Biochemist: The target is a bacterial HAD family hydrolase: MQIRCAAFLFDLDGVLVDSRRVVERTCRRWALRHQLDPELVLRIAHGRRSRDTVKTAAPHLNTEEEAAWLDAAELADVDGLIALAGAGKLLATLPPDRWAVVTSCGRALAERRLSSVGLPLPQTLVTGEDVPHGKPAPDGYLLGARRLGRAVARCIVFEDAPAGIAAARAAGAQVVGVTSMVAASDLTGADATIRDFAALHVRPDGDDFVVSGLC

The starting design is a 93-residue minibinder: GDDDDDETDEELKKRLLKLYEHYLEGFKDLFKKYKETFGEPDESDQEIMRKFLQTEEAKVYLEQFQFQMKRAKSPFALELIEKMEQYIKDSAQ

The two are predicted to dock like this:
């Protein structure tokens, strides 16, 4: 299977960086301090902004204060962060103006996670701070495509979370699910899937790219 | 537990009602945002609500609400759970 695209929009967590251990530690600690069910928090934290997680899990708490707590705790914790296989090699081969990172993280956290695992900082970085509505709303992916100067329908999104898949679909992008966190059967709406970037191949073809190594 | 007896029945009911009001308001806000993003122009609010209720966000929200209410081990909390369920039922019909 092959997909033709003009540009690449990468989610960060679970796509470029495996941050599973950090997010789990932070969300469980936050949940327990507020007597919330930590498994319910973890179910909706995946792929979402801290403020959106707080509004869903605990509407009775001060959203901004609690989101700041979560962000600070994650910023302080880099233990266990690793790049997904092949991500660094792929990003090094792409023209800088042809890819972006679109993340629910704040800017400081996104930059720290990328640098902590030795990945290049993108020329275009869209964060949760840059958009009024987080995933599953399409705002981030639409902004990413706009900043690259490409029609979003000509972009390929790499996502590992159901909320992110929904965001990419709502934006009208082509979507590849990354099965780092969940099985392919849980990534409904993706056009294809990959486990990581090790077997992914990207070939220039005119002003476009042809992506292969997809399931 | 150790400090459960410090809270009167009246204080507990007031606290539970306030918590219920936060969850109800938050649920309405989540639905409004869902409708703005995913609602089709020719869908009724009831049709959109049925779709929203199938999302992980809505399921987790309502499960966390029930978890919070059940911690009180109070018949009044059960009444509030039923009140939320009735609101949802009416909204999806």

How does it sit?

Structural biologist: All structures and effects here are computational predictions, judged at the interface rather than measured. On binder helix 1, Leu19, His22 and Tyr23 cover the target's Ala57–His60 stretch, while Thr37 and Phe38 reach target Ala137 and Pro136. Binder helix 3 lies along the target's Gln35–Ile44 segment, with Glu56 and Glu63 forming salt bridges to target Arg43.

Biochemist: What happens with threonine in place of the binder's Leu19 and aspartate in place of both Glu57 and Glu63?

Structural biologist: That mutant ranks far lower. Asp57 gains a salt bridge to target Arg48, but the shorter Asp63 loses its bridge to target Arg43, and Thr19 only grazes target His60. The losses seem to outweigh the gain.

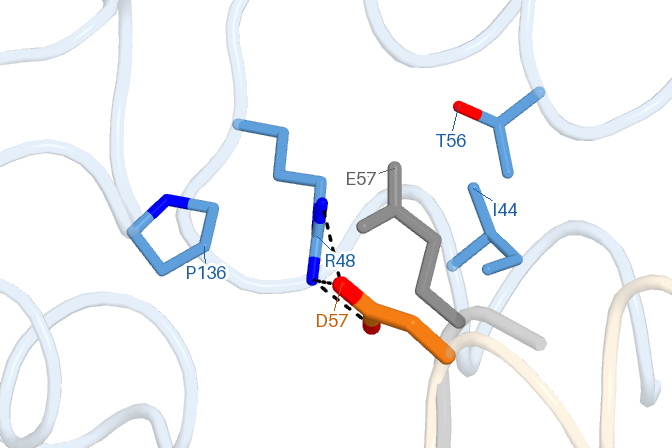
Aspartate in place of Glu57 near target Arg48, with old side chains gray, new ones orange and target residues blue. Throughout, dashed lines are the polar contacts of just the one model drawn; the text goes by what most predictions agree on, which may be fewer bonds.

Biochemist: And methionine in place of Leu19, leucine in place of Tyr23 and aspartate in place of Glu63?

Structural biologist: It is a much poorer predicted binder. No reliable placement emerges, so the cause is uncertain, though Tyr23 had supplied a hydrogen bond to target Ala57's backbone and a ring against target Pro59.

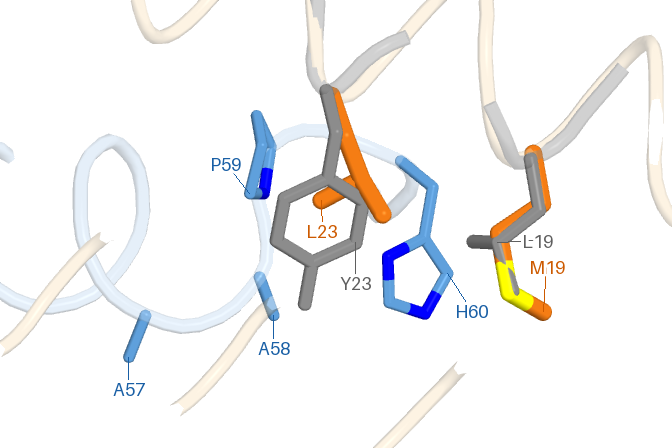
Leucine in place of Tyr23 and methionine in place of Leu19, beside target Ala57–His60.

Biochemist: How about serine in place of Thr8, glutamate in place of His22 and phenylalanine in place of Gln64?

Structural biologist: Far inferior by the score. Glu22 gives up packing against target His60. Phe64 reaches target Leu40, Val41 and Ala57, but abandons target Leu36 and Asp37, perhaps because a rigid ring fits poorly. Position 8 stays outside the interface.

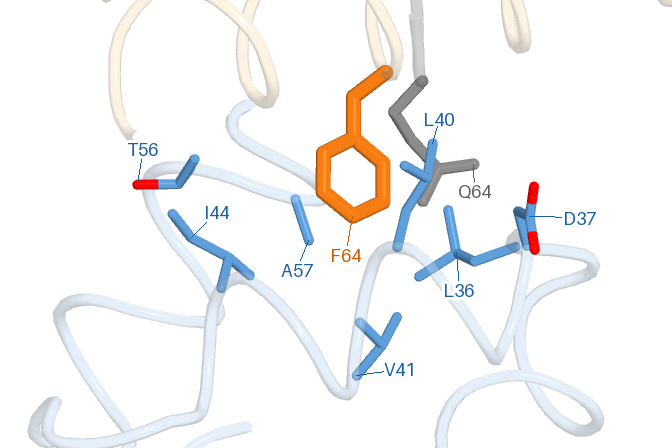
Phenylalanine in place of Gln64, among target Leu36, Asp37, Leu40 and Val41.

Biochemist: Valine in place of Thr37, alanine in place of Glu56 and leucine in place of Glu63?

Structural biologist: This ranks much lower. Val37 adds contact with target His133, but both salt bridges to target Arg43 disappear, plausibly leaving its positive charge unbalanced.

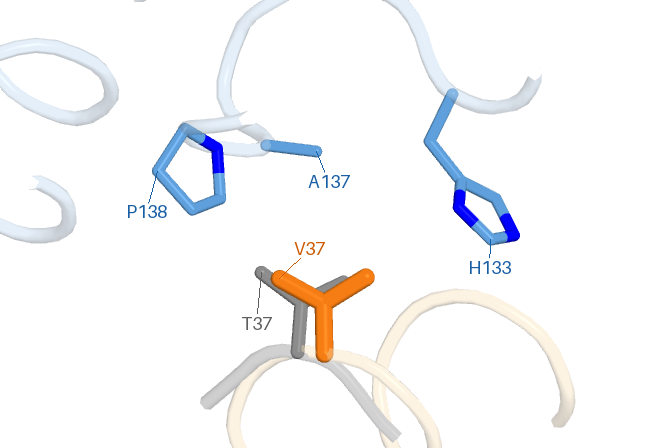
Valine in place of Thr37, near target His133 and Ala137.

Biochemist: What about valine in place of Thr37, aspartate in place of Val60 and methionine in place of Gln64?

Structural biologist: It is a better predicted binder. Val37 again reaches target His133, and Asp60 takes over from Glu56 in pairing with target Arg43. Flexible, nonpolar Met64 gives up a backbone hydrogen bond but adds target Ala57 to its packing. No mutation can be credited alone, and all three enter the running best.

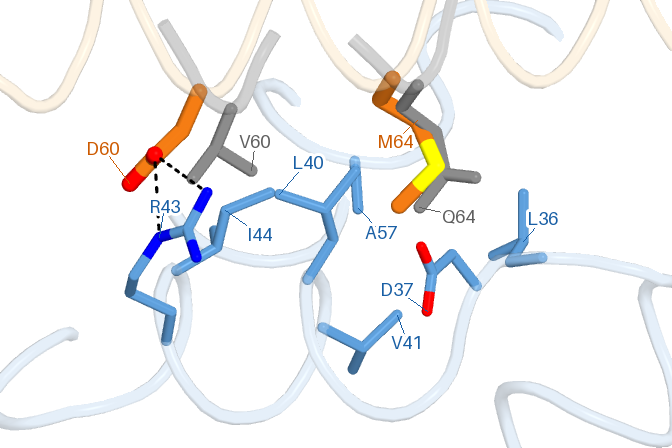
Methionine in place of Gln64 and aspartate in place of Val60, along target Leu36, Leu40 and Arg43.

Biochemist: On that background, glutamate in place of Lys33, aspartate in place of Pro41 and alanine in place of Tyr61?

Structural biologist: The mutant ranks higher and becomes the running best, carrying all three forward. Glu33 escapes lysine's repulsion from target Lys55 and meets target His133, though it now sits near the like-charged target Asp52. Ala61 sheds most of tyrosine's packing on target Thr56 and Pro59, while binder Tyr23 gains target His60. Asp41 makes no lasting contact. These trades don't clearly explain the gain.

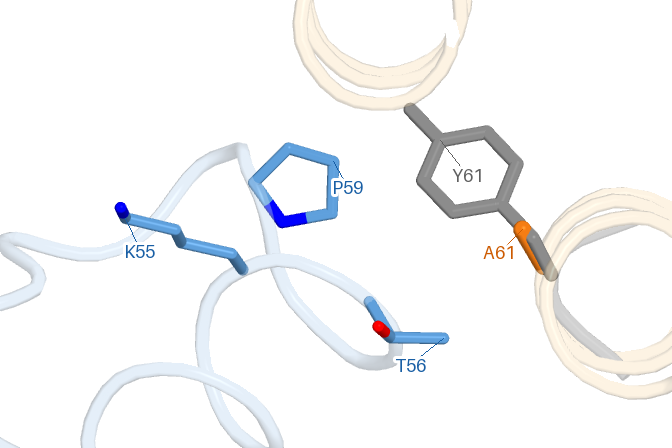
Alanine in place of Tyr61, facing target Thr56 and Pro59.

Biochemist: Glutamine in place of Met64, leucine in place of Gln68 and lysine in place of Arg71?

Structural biologist: It is predicted to bind more weakly. Gln64 and Lys71 hydrogen-bond to the backbones of target Asp37 and Gln35 respectively, and Leu68 still touches target Leu36. Binder Glu63 now lies near target Asp37, a possible repulsion, but the contacts otherwise explain little.

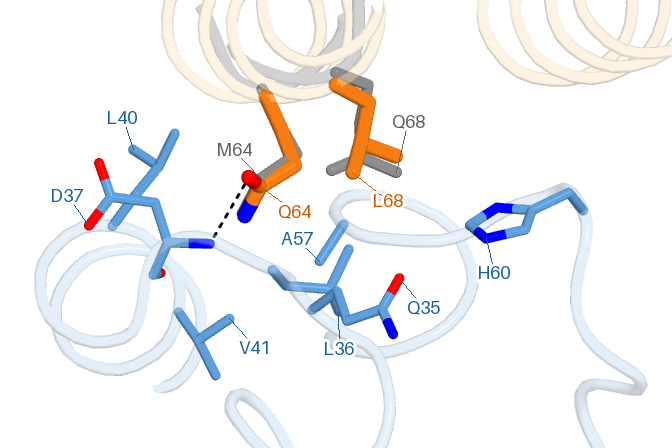
Glutamine in place of Met64 and leucine in place of Gln68, near target Gln35–Asp37.

Biochemist: Glutamine in place of Glu36, histidine in place of Asp60 and glutamine in place of Ala61?

Structural biologist: It ranks about level, so the running best stays. His60 of the binder packs against target Arg43 without the salt bridge, while Gln61 hydrogen-bonds to the backbone of target Lys55 and Thr56, possibly compensating. Position 36 remains marginal.

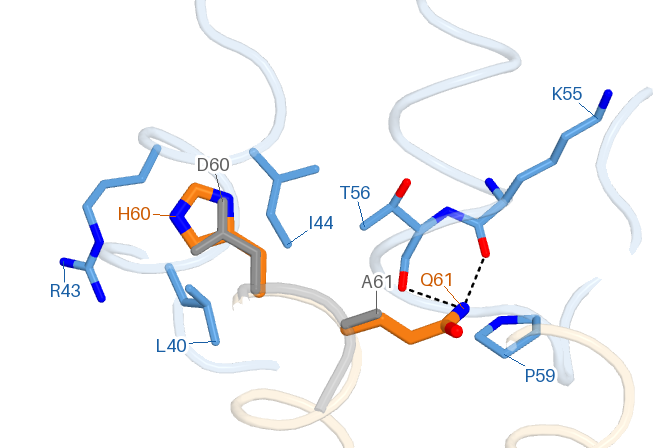
Histidine in place of Asp60 and glutamine in place of Ala61, near target Arg43, Lys55 and Thr56.

Biochemist: Glutamate in place of Leu19, threonine in place of Tyr23 and glycine in place of Glu57?

Structural biologist: That is a poorer predicted binder. Glu19 leaves target His60, and little Thr23 only brushes target Pro59, losing tyrosine's hydrogen bond. Gly57 has no side chain to pair with target Arg48.

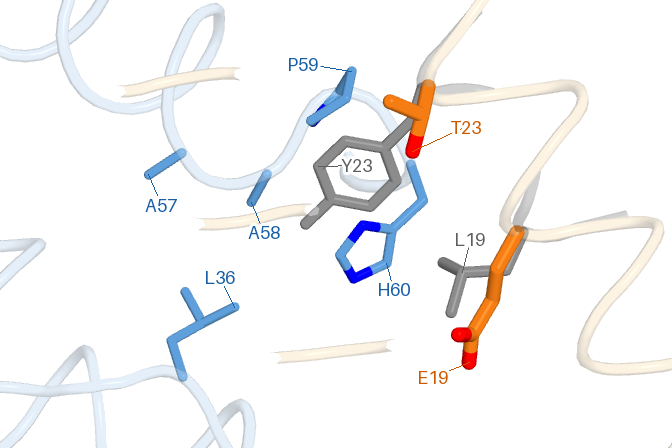
Threonine in place of Tyr23 and glutamate in place of Leu19, beside target Pro59 and His60.

Biochemist: Aspartate in place of Glu33 and leucine in place of both Asp60 and Glu63?

Structural biologist: The ranking hardly moves. Asp33 withdraws from target His133 and the repelling target Asp52. Both salt bridges to target Arg43 go, but the leucines pack along target Leu40, Arg43 and Ile44. Nonpolar contact can apparently substitute, so lost charge pairing may not fully explain the earlier drops.

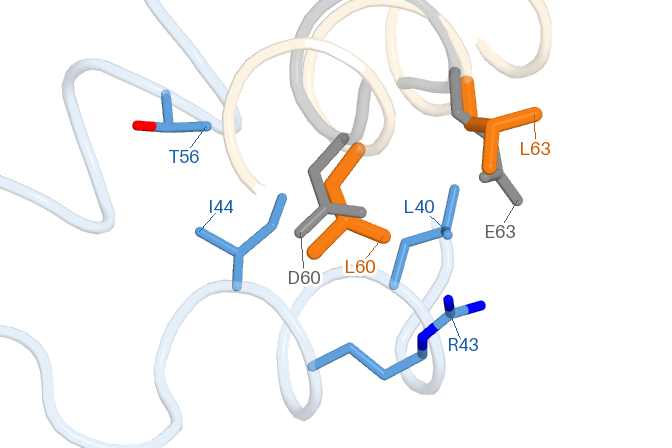
Leucine in place of Asp60 and Glu63, against target Leu40, Arg43 and Ile44.

Biochemist: Aspartate in place of both Tyr23 and Glu63, with glutamate in place of Arg71?

Structural biologist: It is inferior by the score. Asp63 keeps the bridge to target Arg43, which points suspicion elsewhere: Asp23 scarcely reaches target Pro59 and His60, and Glu71 loses target Gln35.

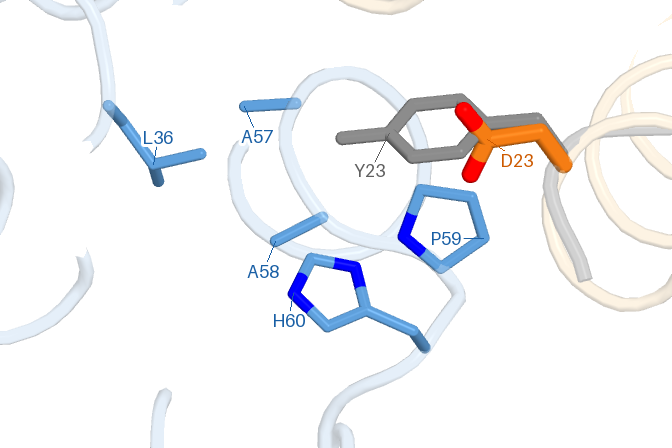
Aspartate in place of Tyr23, facing target Ala57, Pro59 and His60.

Biochemist: Leucine in place of both Glu33 and Gln68, with arginine in place of Phe38?

Structural biologist: This ranks lower. The leucines preserve contact with target His133 and Leu36, but Arg38 loses the ring's hold on target Ala137. A charged side chain may suit that small nonpolar surface poorly.

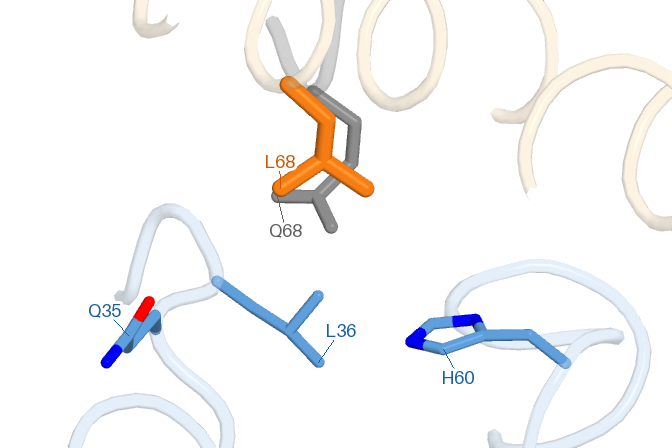
Leucine in place of Gln68, near target Gln35 and Leu36.

Biochemist: Lysine in place of Val37, glycine in place of Phe38 and proline in place of Glu63?

Structural biologist: The prediction is weaker binding. Neither Lys37 nor Gly38 holds target Ala137, and Pro63 cannot pair with target Arg43. Glycine and proline also tend to destabilize helices, which could contribute.

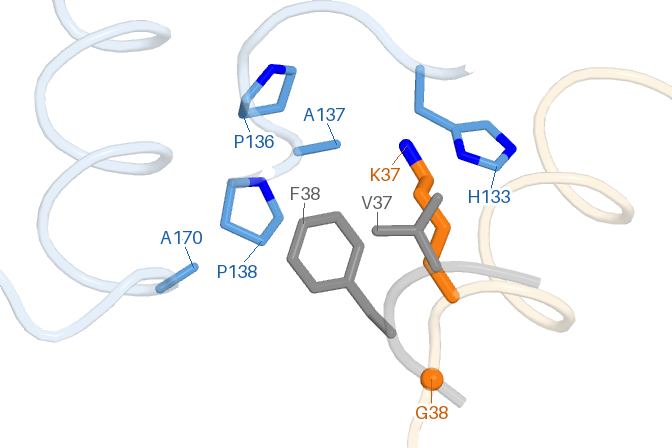
Lysine in place of Val37 and glycine in place of Phe38, near target His133 and Ala137.

Biochemist: Threonine in place of Val37, valine in place of Asp60 and glutamine in place of Met64?

Structural biologist: It is comparable by the score, although it reverses the first set of adopted mutations. Thr37 loses target His133, but Gln64 regains its hydrogen bond to target Asp37, and binder Glu56 replaces Asp60 as a partner for target Arg43. That earlier advantage seems to depend on the surrounding residues.

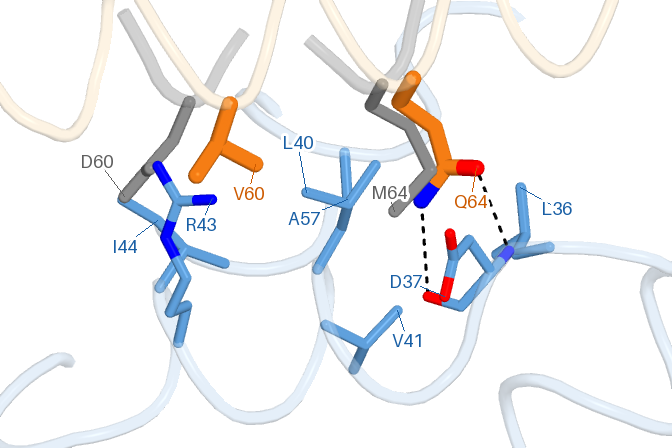
Glutamine in place of Met64 and valine in place of Asp60, along target Asp37, Leu40 and Arg43.

Biochemist: Serine in place of Leu19, asparagine in place of Met64 and threonine in place of Arg71?

Structural biologist: It is predicted to bind far more weakly, and its placement is too uncertain to read contacts. All three side chains shrink, perhaps loosening the grip on target His60, Leu36 and Gln35 together.

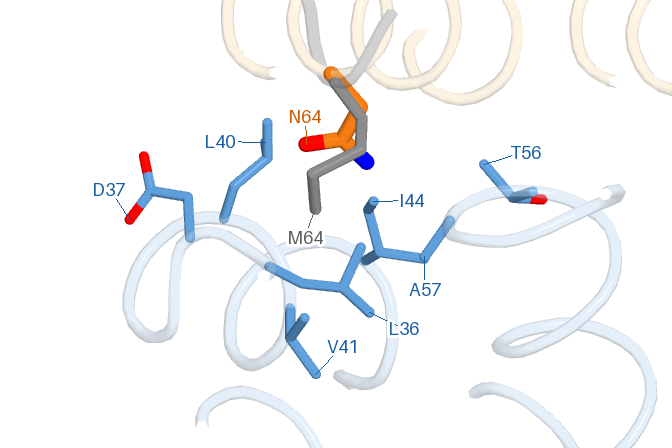
Asparagine in place of Met64, overlaid on the earlier design's pose near target Leu36, Asp37 and Leu40.

Biochemist: Valine in place of Asp60, histidine in place of Ala61 and glutamine in place of Met64?

Structural biologist: This ranks much the same. Val60 exchanges a salt bridge for broader packing, His61 hydrogen-bonds to target Thr56's backbone, and Gln64 to target Asp37's. Several chemistries appear workable here.

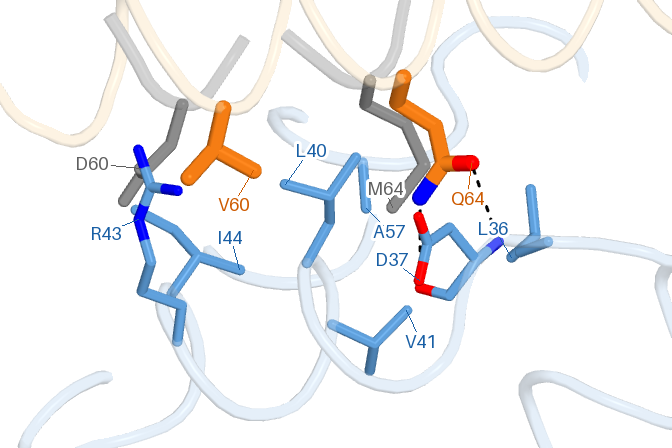
Glutamine in place of Met64 and valine in place of Asp60, near target Asp37, Arg43 and Ile44.

Biochemist: Phenylalanine in place of Leu19, tyrosine in place of His22 and isoleucine in place of Glu57?

Structural biologist: Predicted binding is essentially unchanged. Both rings maintain packing against target His60, while Ile57 swaps its salt bridge for packing on target Arg48 and Pro136.

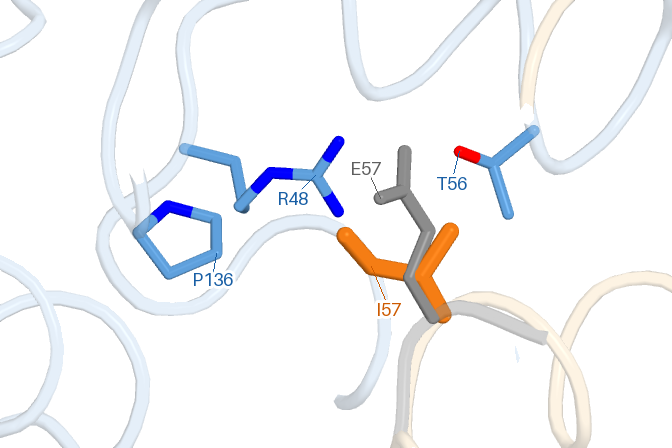
Isoleucine in place of Glu57, near target Arg48 and Pro136.

Biochemist: Which design is best overall?

Structural biologist: The running best with Glu33, Val37, Asp41, Asp60, Ala61 and Met64 ranks far above the start, with a confidently predicted interface: GDDDDDETDEELKKRLLKLYEHYLEGFKDLFKEYKEVFGEDDESDQEIMRKFLQTEEAKDALEMFQFQMKRAKSPFALELIEKMEQYIKDSAQ

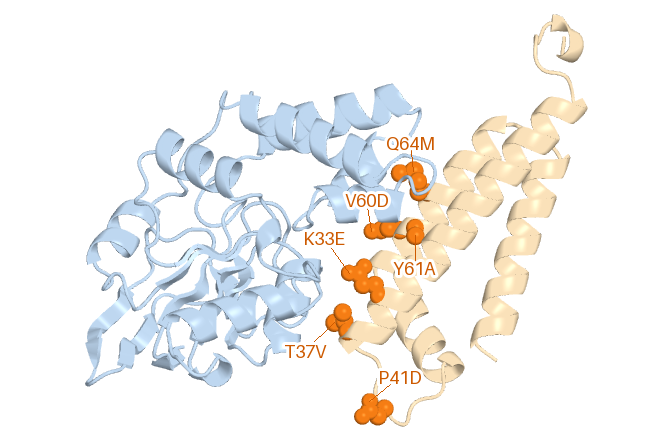
The final complex, with the target pale blue, the binder pale orange and side chains that differ from the start as orange spheres.

Biochemist: What does this target want from a binder?

Structural biologist: With the caveat that mutations always come in groups, the predictions favor leucine or phenylalanine at binder position 19, a ring at 22 and tyrosine at 23, covering target Ala57–His60. They favor Phe38, with valine or threonine at 37, against target Ala137.

On helix 3, they favor methionine or glutamine at 64 against target Leu36 and Leu40, while retaining Gln68 and Arg71. Positions 57, 60 and 63 can offer either acids for target Arg48 and Arg43 or suitable nonpolar packing, and 61 is permissive.

The predictions argue against small or charged residues at 19, 23 and 38, phenylalanine or asparagine at 64, and helix breakers at the interface. An extra salt bridge or hydrogen bond alone does not ensure a higher rank.